The binder covers a mostly helical surface of an MmcQ/YjbR family DNA-binding protein from Clostridia, where hydrophobic side chains lie among acidic and polar ones. All structures and binding effects here are inferred by computation, not observed.

The target's sequence is MNRQNVIEYIKGEFGVSEEHLWMSYPDYIVFRNGRNKKWFAVVMDVEKQKLGLNGTDRVDVINLKCDPMFIGSLRLNNGYLPAYHMSKDKWISVLLDGTVPENEIKDLIHFSYELIDKKR

The starting 89-residue minibinder is MSKSKKNLIKILRRLLKADSSSHRQNIMIFMSLKRILKKLEDSEDNKSIKKELKKILKDFNFNAKKAVISKAAFKELKKAAKKILKKLE

Folding the sequences together gives this model.
């Protein structure tokens, strides 16, 4: 599942629009729950070095809110990283380069949405 | 039967078929179990089920840092899952 597929999936599945909140990073996209305005997904392109990966090229990632119980174990698996740019104890970074199966990414997006989709 | 209990049966059956070495897939199963536990109402009918689910999640969390759960520990998680299924079926 690549960057464009993820963006289209989130828009269609949750009926939300992408938001660009950083002038210095025009390609960074935030998705909010429309009810409570909380972030549940952040899509970014990041230099591999900043993610602790080998190489000089950039890679697309999605940050998703994740239950702290599972963050440590997920990060031991290929395609999962400590959250870039966000709290590492509540978020996780997922590579959008095909390393992580599409259905797994879709499940994680739903888990993130449900974690923040609580009464106001 | 409630939607949450129907989903619980499906996920417990996935756990019974799971291989202890399929770590990423197993994490997804336990994330689903924790989500269902949060949705189950605090009722006398659910009290025993919620207690057993909390134990399963606690035991999984104890092993989570190792990335690998032993076959013996995974077998005990499956025994607990079967116990819950009998209460639901």
């Amino acid at each position: 599942m690549n960057r464009q597929n993820v963006i289209e999936y989130i828009k269609g599945e949750f009926g939300v629009s992408e938001e660009h909140l950083w002038m210095s990073y025009p390609d960074y996209i935030v998705f909010r729950n429309g009810r409570n305005k909380k972030w549940f997904a952040v899509v970014m392109d990041v230099e591999k070095q900043k993610l602790g990966l080998n190489g000089t090229d950039r890679v697309d990632v999605i940050n998703l809110k994740c239950d702290p119980m599972f963050i440590g174990s997920l990060r031991l698996n290929n395609g999962y990283l400590p959250a870039y740019h966000m709290s590492k104890d509540k978020w996780i970074s997922v590579l959008l380069d095909g390393t992580v199966p599409e259905n797994e990414i879709k499940d994680l997006i739903h888990f993130s949405y449900e974690l923040i989709d609580k009464k106001r | 039967m409630s939607k949450s209990k129907k989903n619980l049966i499906k996920i417990l059956r996935r756990l019974l078929k799971a291989d202890s070495s399929s770590h990423r897939q197993n994490i997804m199963i336990f994330m689903s179990l924790k989500r269902i536990l949060k949705k189950l109402e605090d009722s006398e009918d659910n009290k025993s089920i919620k207690k057993e689910l909390k134990k399963i999640l606690k035991d999984f969390n104890f092993n989570a840092k190792k990335a690998v759960i032993s076959k013996a520990a995974f077998k005990e998680l499956k025994k607990a899952a079967k116990k819950i299924l009998k209460k639901l079926e």

The binder's second helix lays Ile27, Met28 and Met31 across the target's Phe70, Leu74, Leu108 and Phe111. Around this patch, binder arginines and lysines pair with the target's Asp67, Glu104 and Glu114. Each design changes binder residues in the template, the best sequence so far.

The Arg35Leu and Ala64Met design is predicted to perform worse than the template. Leucine in the second helix gives up arginine's salt bridge to target Glu114 and its contact with Phe111. Met64, in the third helix, reaches target Phe70, apparently without making up the difference.

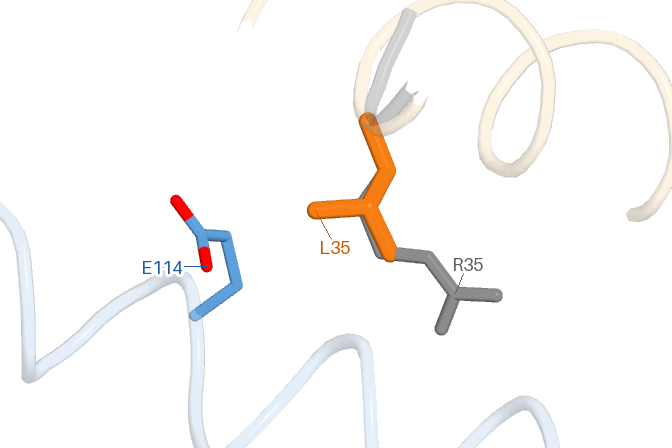
Arg35Leu beside target Glu114, with the old binder overlaid on the new pose, the old side chain gray, the new orange and the target's residues blue. Dashes in these pictures mark polar contacts in a single prediction; the text goes by what most predictions agree on, which may be fewer bonds.

Under Met31Ile and Asn61Tyr, predicted affinity holds steady. The binder shifts, and Ile31 leaves target Phe70 and Leu108 while keeping Phe111. Tyr61 covers Phe70 and hydrogen-bonds to target Asp67, so gains may offset losses. The template stays.

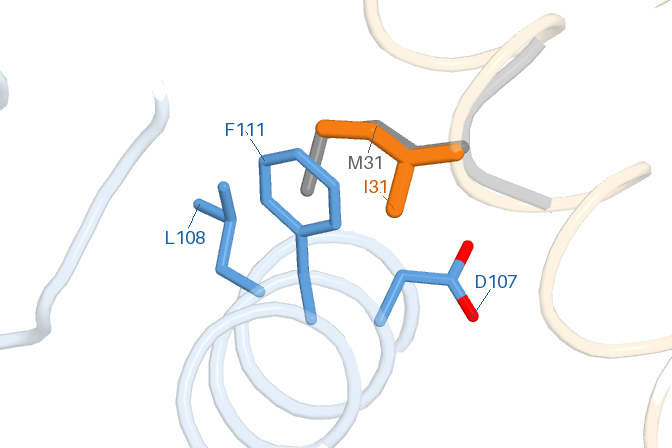
Met31Ile near target Asp107, Leu108 and Phe111, with the old binder overlaid.

With Ser4Phe, Arg24Lys and Met31Tyr, the interface is predicted to bind far worse. No reliable placement emerges, so contacts cannot identify a cause. In the template, Ser4 makes no lasting contact, Arg24 pairs with target Glu104, and Met31 sits on the hydrophobic patch.

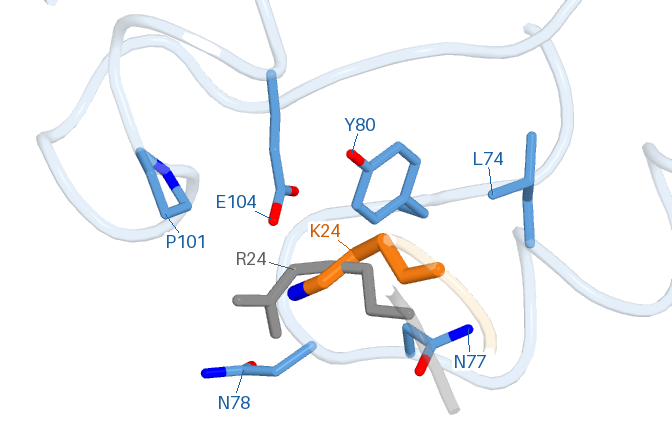
Arg24Lys near target Asn77, Tyr80, Pro101 and Glu104.

Ile27Trp with Lys34Arg appears highly detrimental to predicted binding, again leaving the pose uncertain. Tryptophan may be too bulky for isoleucine's place against target Phe70, Ser73 and Leu74, although the change at Lys34, the partner of target Asp67, could also matter.

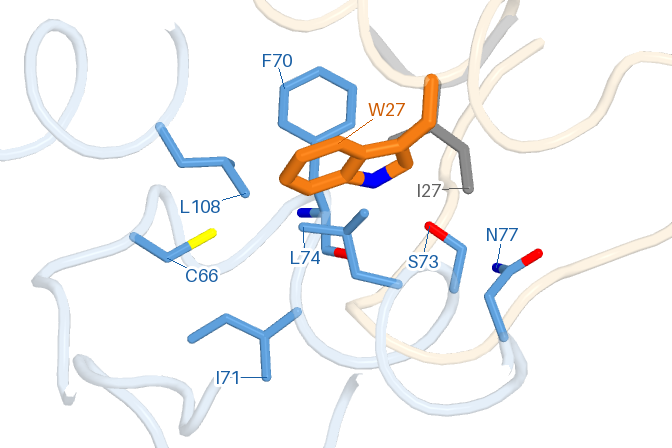
Ile27Trp laid onto the earlier pose, near target Phe70, Ser73 and Leu74.

The computed outcome of Met31Phe, Ser32Ala and Asn61Gly is a large loss of binding, with no dependable pose. A rigid ring replaces flexible methionine on the patch, and glycine, which tends to loosen helices, removes the side chain touching target Met69. Neither can be singled out.

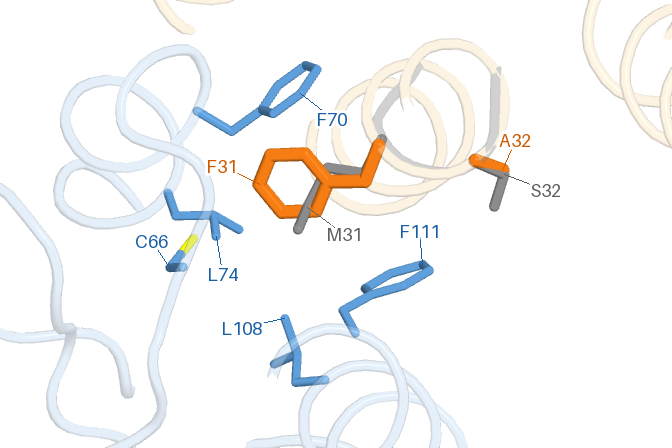
Met31Phe and Ser32Ala laid onto the earlier pose, near target Phe70, Leu108 and Phe111.

Leu8Asn, Ser32Ala and Asn61Leu make a better predicted binder. The pose shifts and the first helix joins the interface: Asn8 and Ser4 hydrogen-bond to target Glu114, while Ile11 meets Asp107 and Phe111. Ala32 settles against that same phenylalanine, and Leu61 gives target Met69 a hydrophobic partner. This design becomes the template.

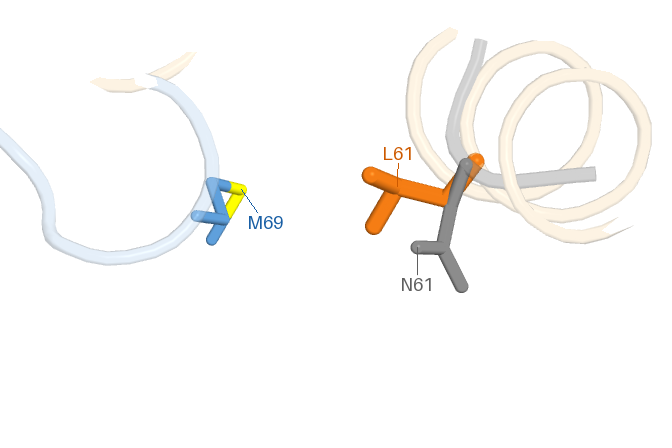
Asn61Leu beside target Met69, with the old binder overlaid.

The Lys34Tyr and Arg35Met design is expected to outperform the template. Tyr34 trades a salt bridge with target Asp67 for a hydrogen bond and rests against Met69 and Phe70. Met35 loses arginine's salt bridges but keeps target Phe111 and Glu114 and adds Leu115. Covering hydrophobic surface seems worth more here than pairing charges, and both changes carry forward.

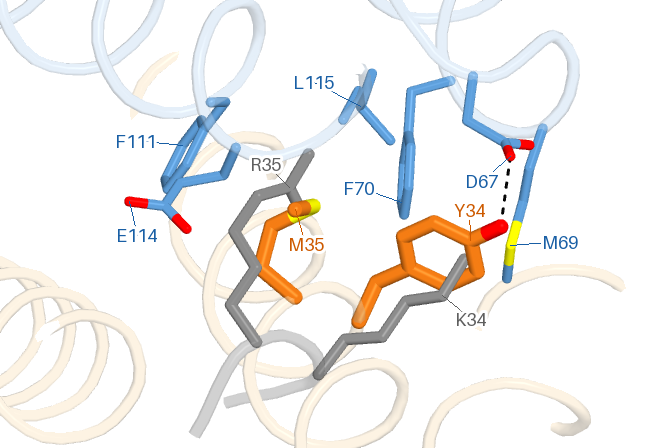
Arg35Met and Lys34Tyr against target Asp67, Met69, Phe70, Phe111, Glu114 and Leu115.

Under Arg24Gln, Glu41Val and Phe60Met, predicted affinity drops sharply. Gln24 forms hydrogen bonds but cannot keep the salt bridge to target Glu104, and Met60 loses the ring's contact with target Phe70. Loop position 41 stays clear of the interface. The binder shifts, losing first-helix contacts.

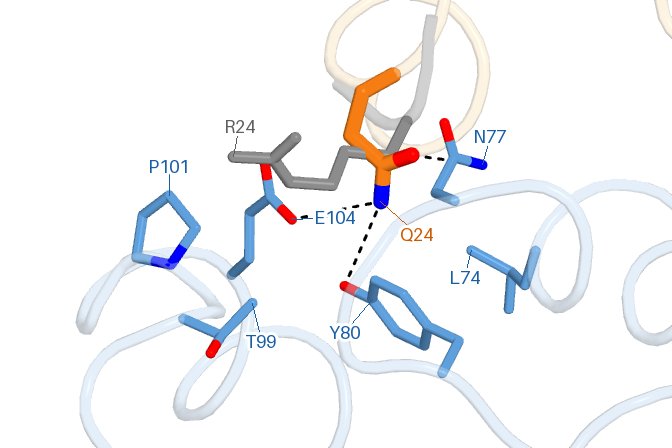
Arg24Gln among target Asn77, Tyr80 and Glu104.

With Arg14Gln, Ala64Val and Ala67Pro, the modelled interface binds no differently. Gln14 drops a salt bridge to target Asp107, the backbone of Val64 hydrogen-bonds to target Ser73, and Pro67 only grazes Leu76, as alanine did. That bridge may be dispensable or compensated. The template stays.

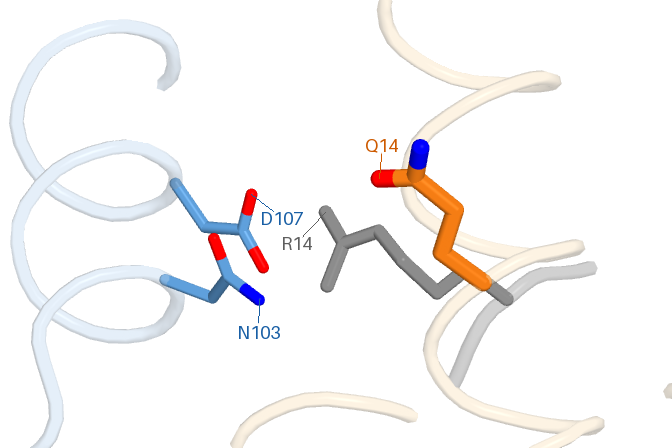
Arg14Gln near target Asn103 and Asp107.

Met35Ile, Glu41Ala and Leu57Glu appear strongly detrimental in the prediction. Shorter, branched Ile35 keeps target Phe111 but no longer reaches Glu114 or Leu115. Glu57 brings a charge against hydrophobic target Met69, while Ala41 touches nothing. The pose moves, and first-helix contacts again fall away.

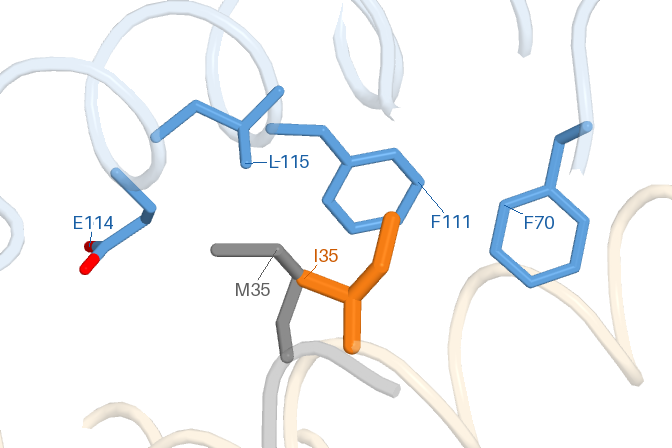
Met35Ile near target Phe111, Glu114 and Leu115.

The predicted outcome of Arg24Gly and Leu57Phe is a loss of binding. Glycine leaves only a backbone hydrogen bond to target Asn77, where arginine also engaged Tyr80, Pro101 and Glu104. The binder's nearby Met28 loses contacts too, and Phe57's firmer contact with target Phe70 seems insufficient compensation.

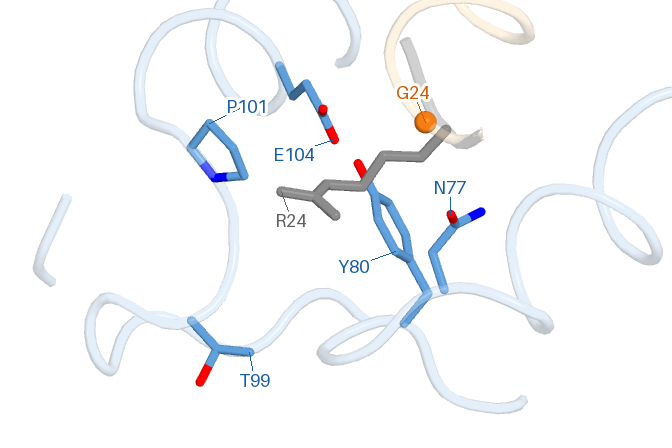
Arg24Gly near target Asn77, Tyr80, Pro101 and Glu104.

Leu15Lys and Phe30Leu make a much poorer predicted binder. Lys15 gains a salt bridge to target Asp107, and position 30 still just brushes target Phe70. However, the binder shifts and its His23 loses a hydrogen bond to target Asn77. Leu15 may help hold the binder's helices together.

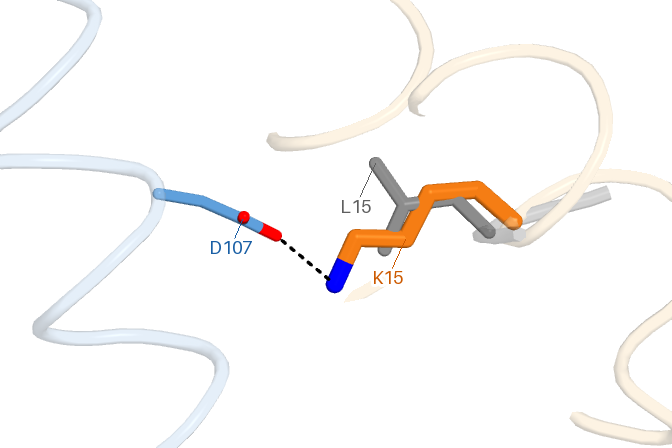
Leu15Lys beside target Asp107.

The His23Asn and Met31Val design is predicted to fall short of the template. Asn23 loses histidine's hydrogen bond to target Asn77 and its contacts with Ser73 and Leu76. Val31 keeps target Phe70 and Phe111 but misses Leu74 and Leu108. Both replacements probably lack reach.

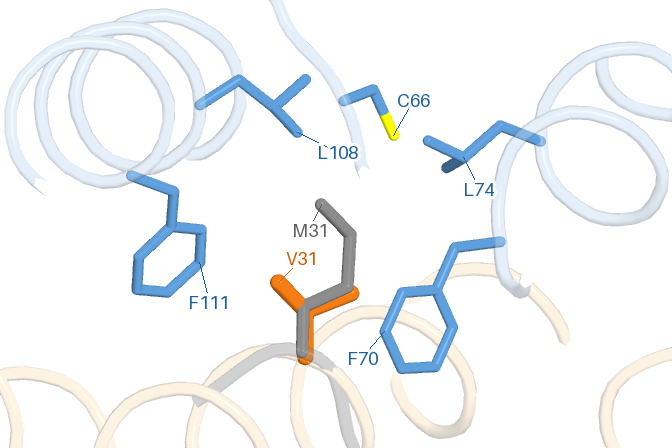
Met31Val near target Phe70, Leu74, Leu108 and Phe111.

Under Met35Leu and Lys39Trp, computed affinity goes down. Leucine keeps methionine's partners, but tryptophan forfeits lysine's salt bridge to target Glu114 and its hydrogen bonds to the backbone of Glu114 and Asp117. This suggests that the acidic rim prefers lysine, though the changes are not tested separately.

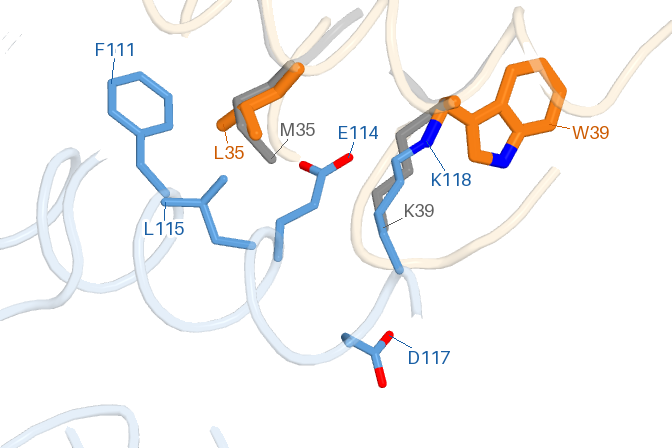
Met35Leu and Lys39Trp near target Phe111, Glu114, Leu115 and Asp117.

With Leu57His and Leu61Ala, the interface is expected to bind much worse. Both new residues touch target Met69, but they offer less hydrophobic bulk than the leucines. The pose shifts and the binder's Ser4 and Ile11 lose contacts, suggesting that the third helix helps position the first.

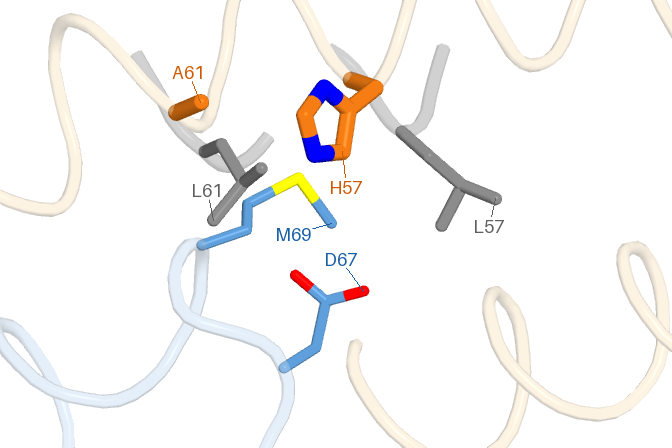
Leu61Ala and Leu57His near target Asp67 and Met69, with the old binder overlaid.

Ser2Pro, Phe30Leu and Leu57Met appear inconsequential for predicted binding, so the template stays. Pro2 lies off the interface, and positions 30 and 57 remain hydrophobic, skimming target Phe70. Since Phe30Leu is tolerated here, Leu15Lys is the likelier cause of the earlier loss.

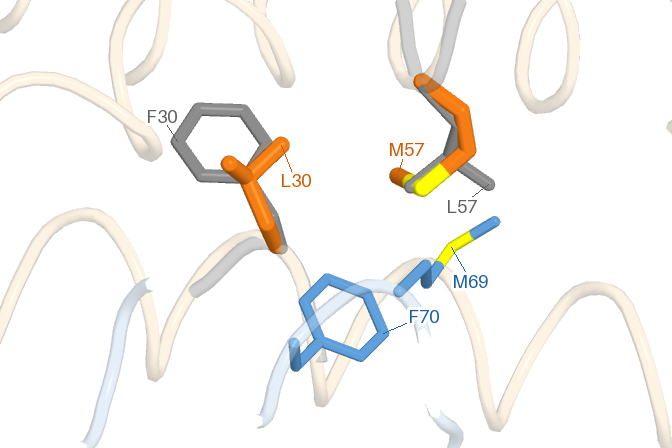
Phe30Leu and Leu57Met near target Met69 and Phe70.

The computed outcome of Asn8Asp and Arg24Lys is no real change in binding. Lys24 still lies against target Asn77, Tyr80 and Glu104, though without the salt bridge. Asp8 puts a like charge near target Glu114, at no evident net cost. Neither is kept.

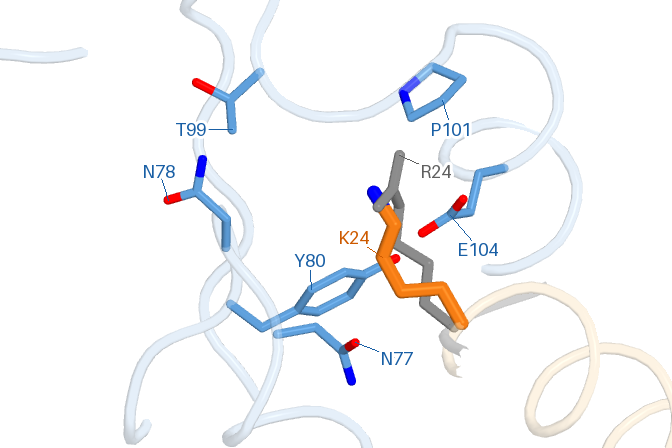
Arg24Lys among target Asn77, Tyr80 and Glu104.

Ser4Thr and Met35Trp make a poorer predicted binder. Thr4 touches target Glu114 but loses serine's hydrogen bond. Trp35 keeps methionine's partners, yet the binder's Met31, Ala32 and Tyr34 each lose contact with part of the target, as though the large ring props the helix away.

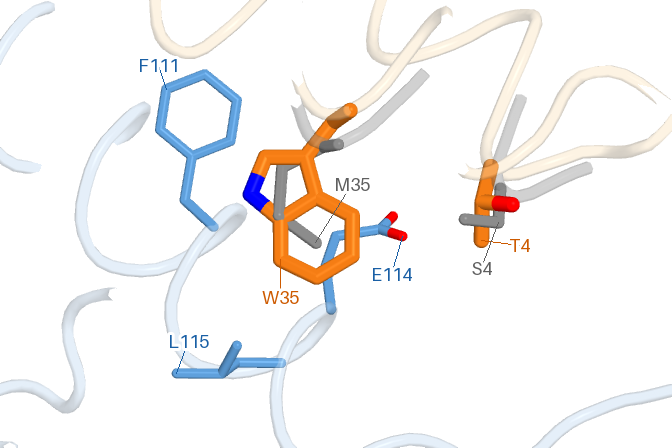
Met35Trp and Ser4Thr near target Phe111, Glu114 and Leu115.

The Ser4Phe and Met31Tyr design is predicted to perform better than the template. Phe4 exchanges a hydrogen bond for contact with target Tyr113, Glu114 and Asp117. Tyr31 keeps target Phe70, Leu108 and Phe111, gives up Leu74, adds Cys66 and hydrogen-bonds to the backbone of Asp67. Both changes accompanied Arg24Lys in an earlier large loss, yet Arg24Lys has since been tolerated. Their value therefore probably depends on the intervening changes, including those that brought in the first helix.

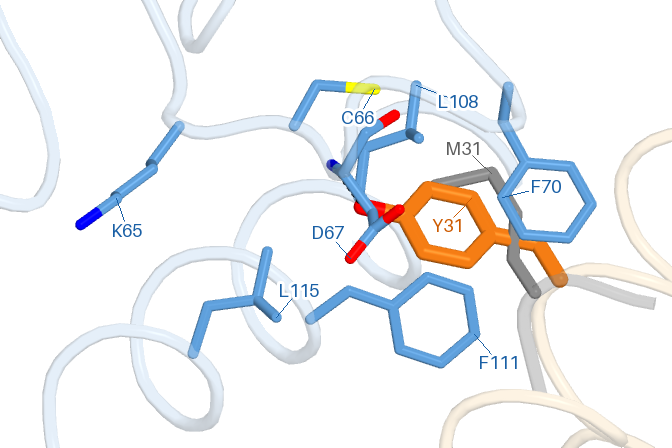
Met31Tyr among target Cys66, Asp67, Phe70, Leu108 and Phe111.

This last design is the best overall, with a confidently modelled interface and far better predicted binding than the start. It carries Ser4Phe, Leu8Asn, Met31Tyr, Ser32Ala, Lys34Tyr, Arg35Met and Asn61Leu.

Its sequence is MSKFKKNNIKILRRLLKADSSSHRQNIMIFYALYMILKKLEDSEDNKSIKKELKKILKDFLFNAKKAVISKAAFKELKKAAKKILKKLE

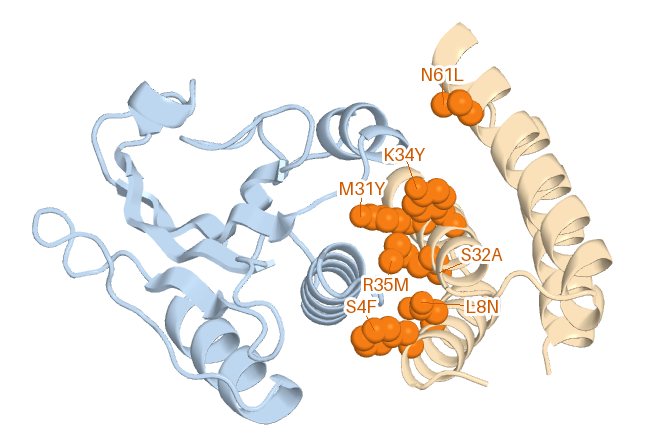
The final complex, with the target pale blue, the binder pale orange and side chains that differ from the start as orange spheres.

For this target, the predictions favor broad coverage of the hydrophobic patch by the binder's Ile27, Met28, Tyr31, Tyr34 and Met35. Tyrosine suits positions 31 and 34 in this setting, apparently because its ring covers target Phe70 while its hydroxyl can reach Asp67. Position 35 seems best served by a long, flexible, uncharged chain. On the flanks, the binder's Phe4 and Ile11 extend the nonpolar contact, while Phe60 and Leu61 cover target Phe70 and Met69.

At the rim, the predictions favor polar partners: His23 for target Asn77, a long basic side chain at 24 for Glu104, and Lys39 for Glu114. They disfavor designs with tryptophan at 27, 35 or 39, shortened side chains at 23, 24 or 31, or polar replacements for Leu15 and Leu57. Because these changes come in groups, each preference remains an inference that may depend on the surrounding sequence.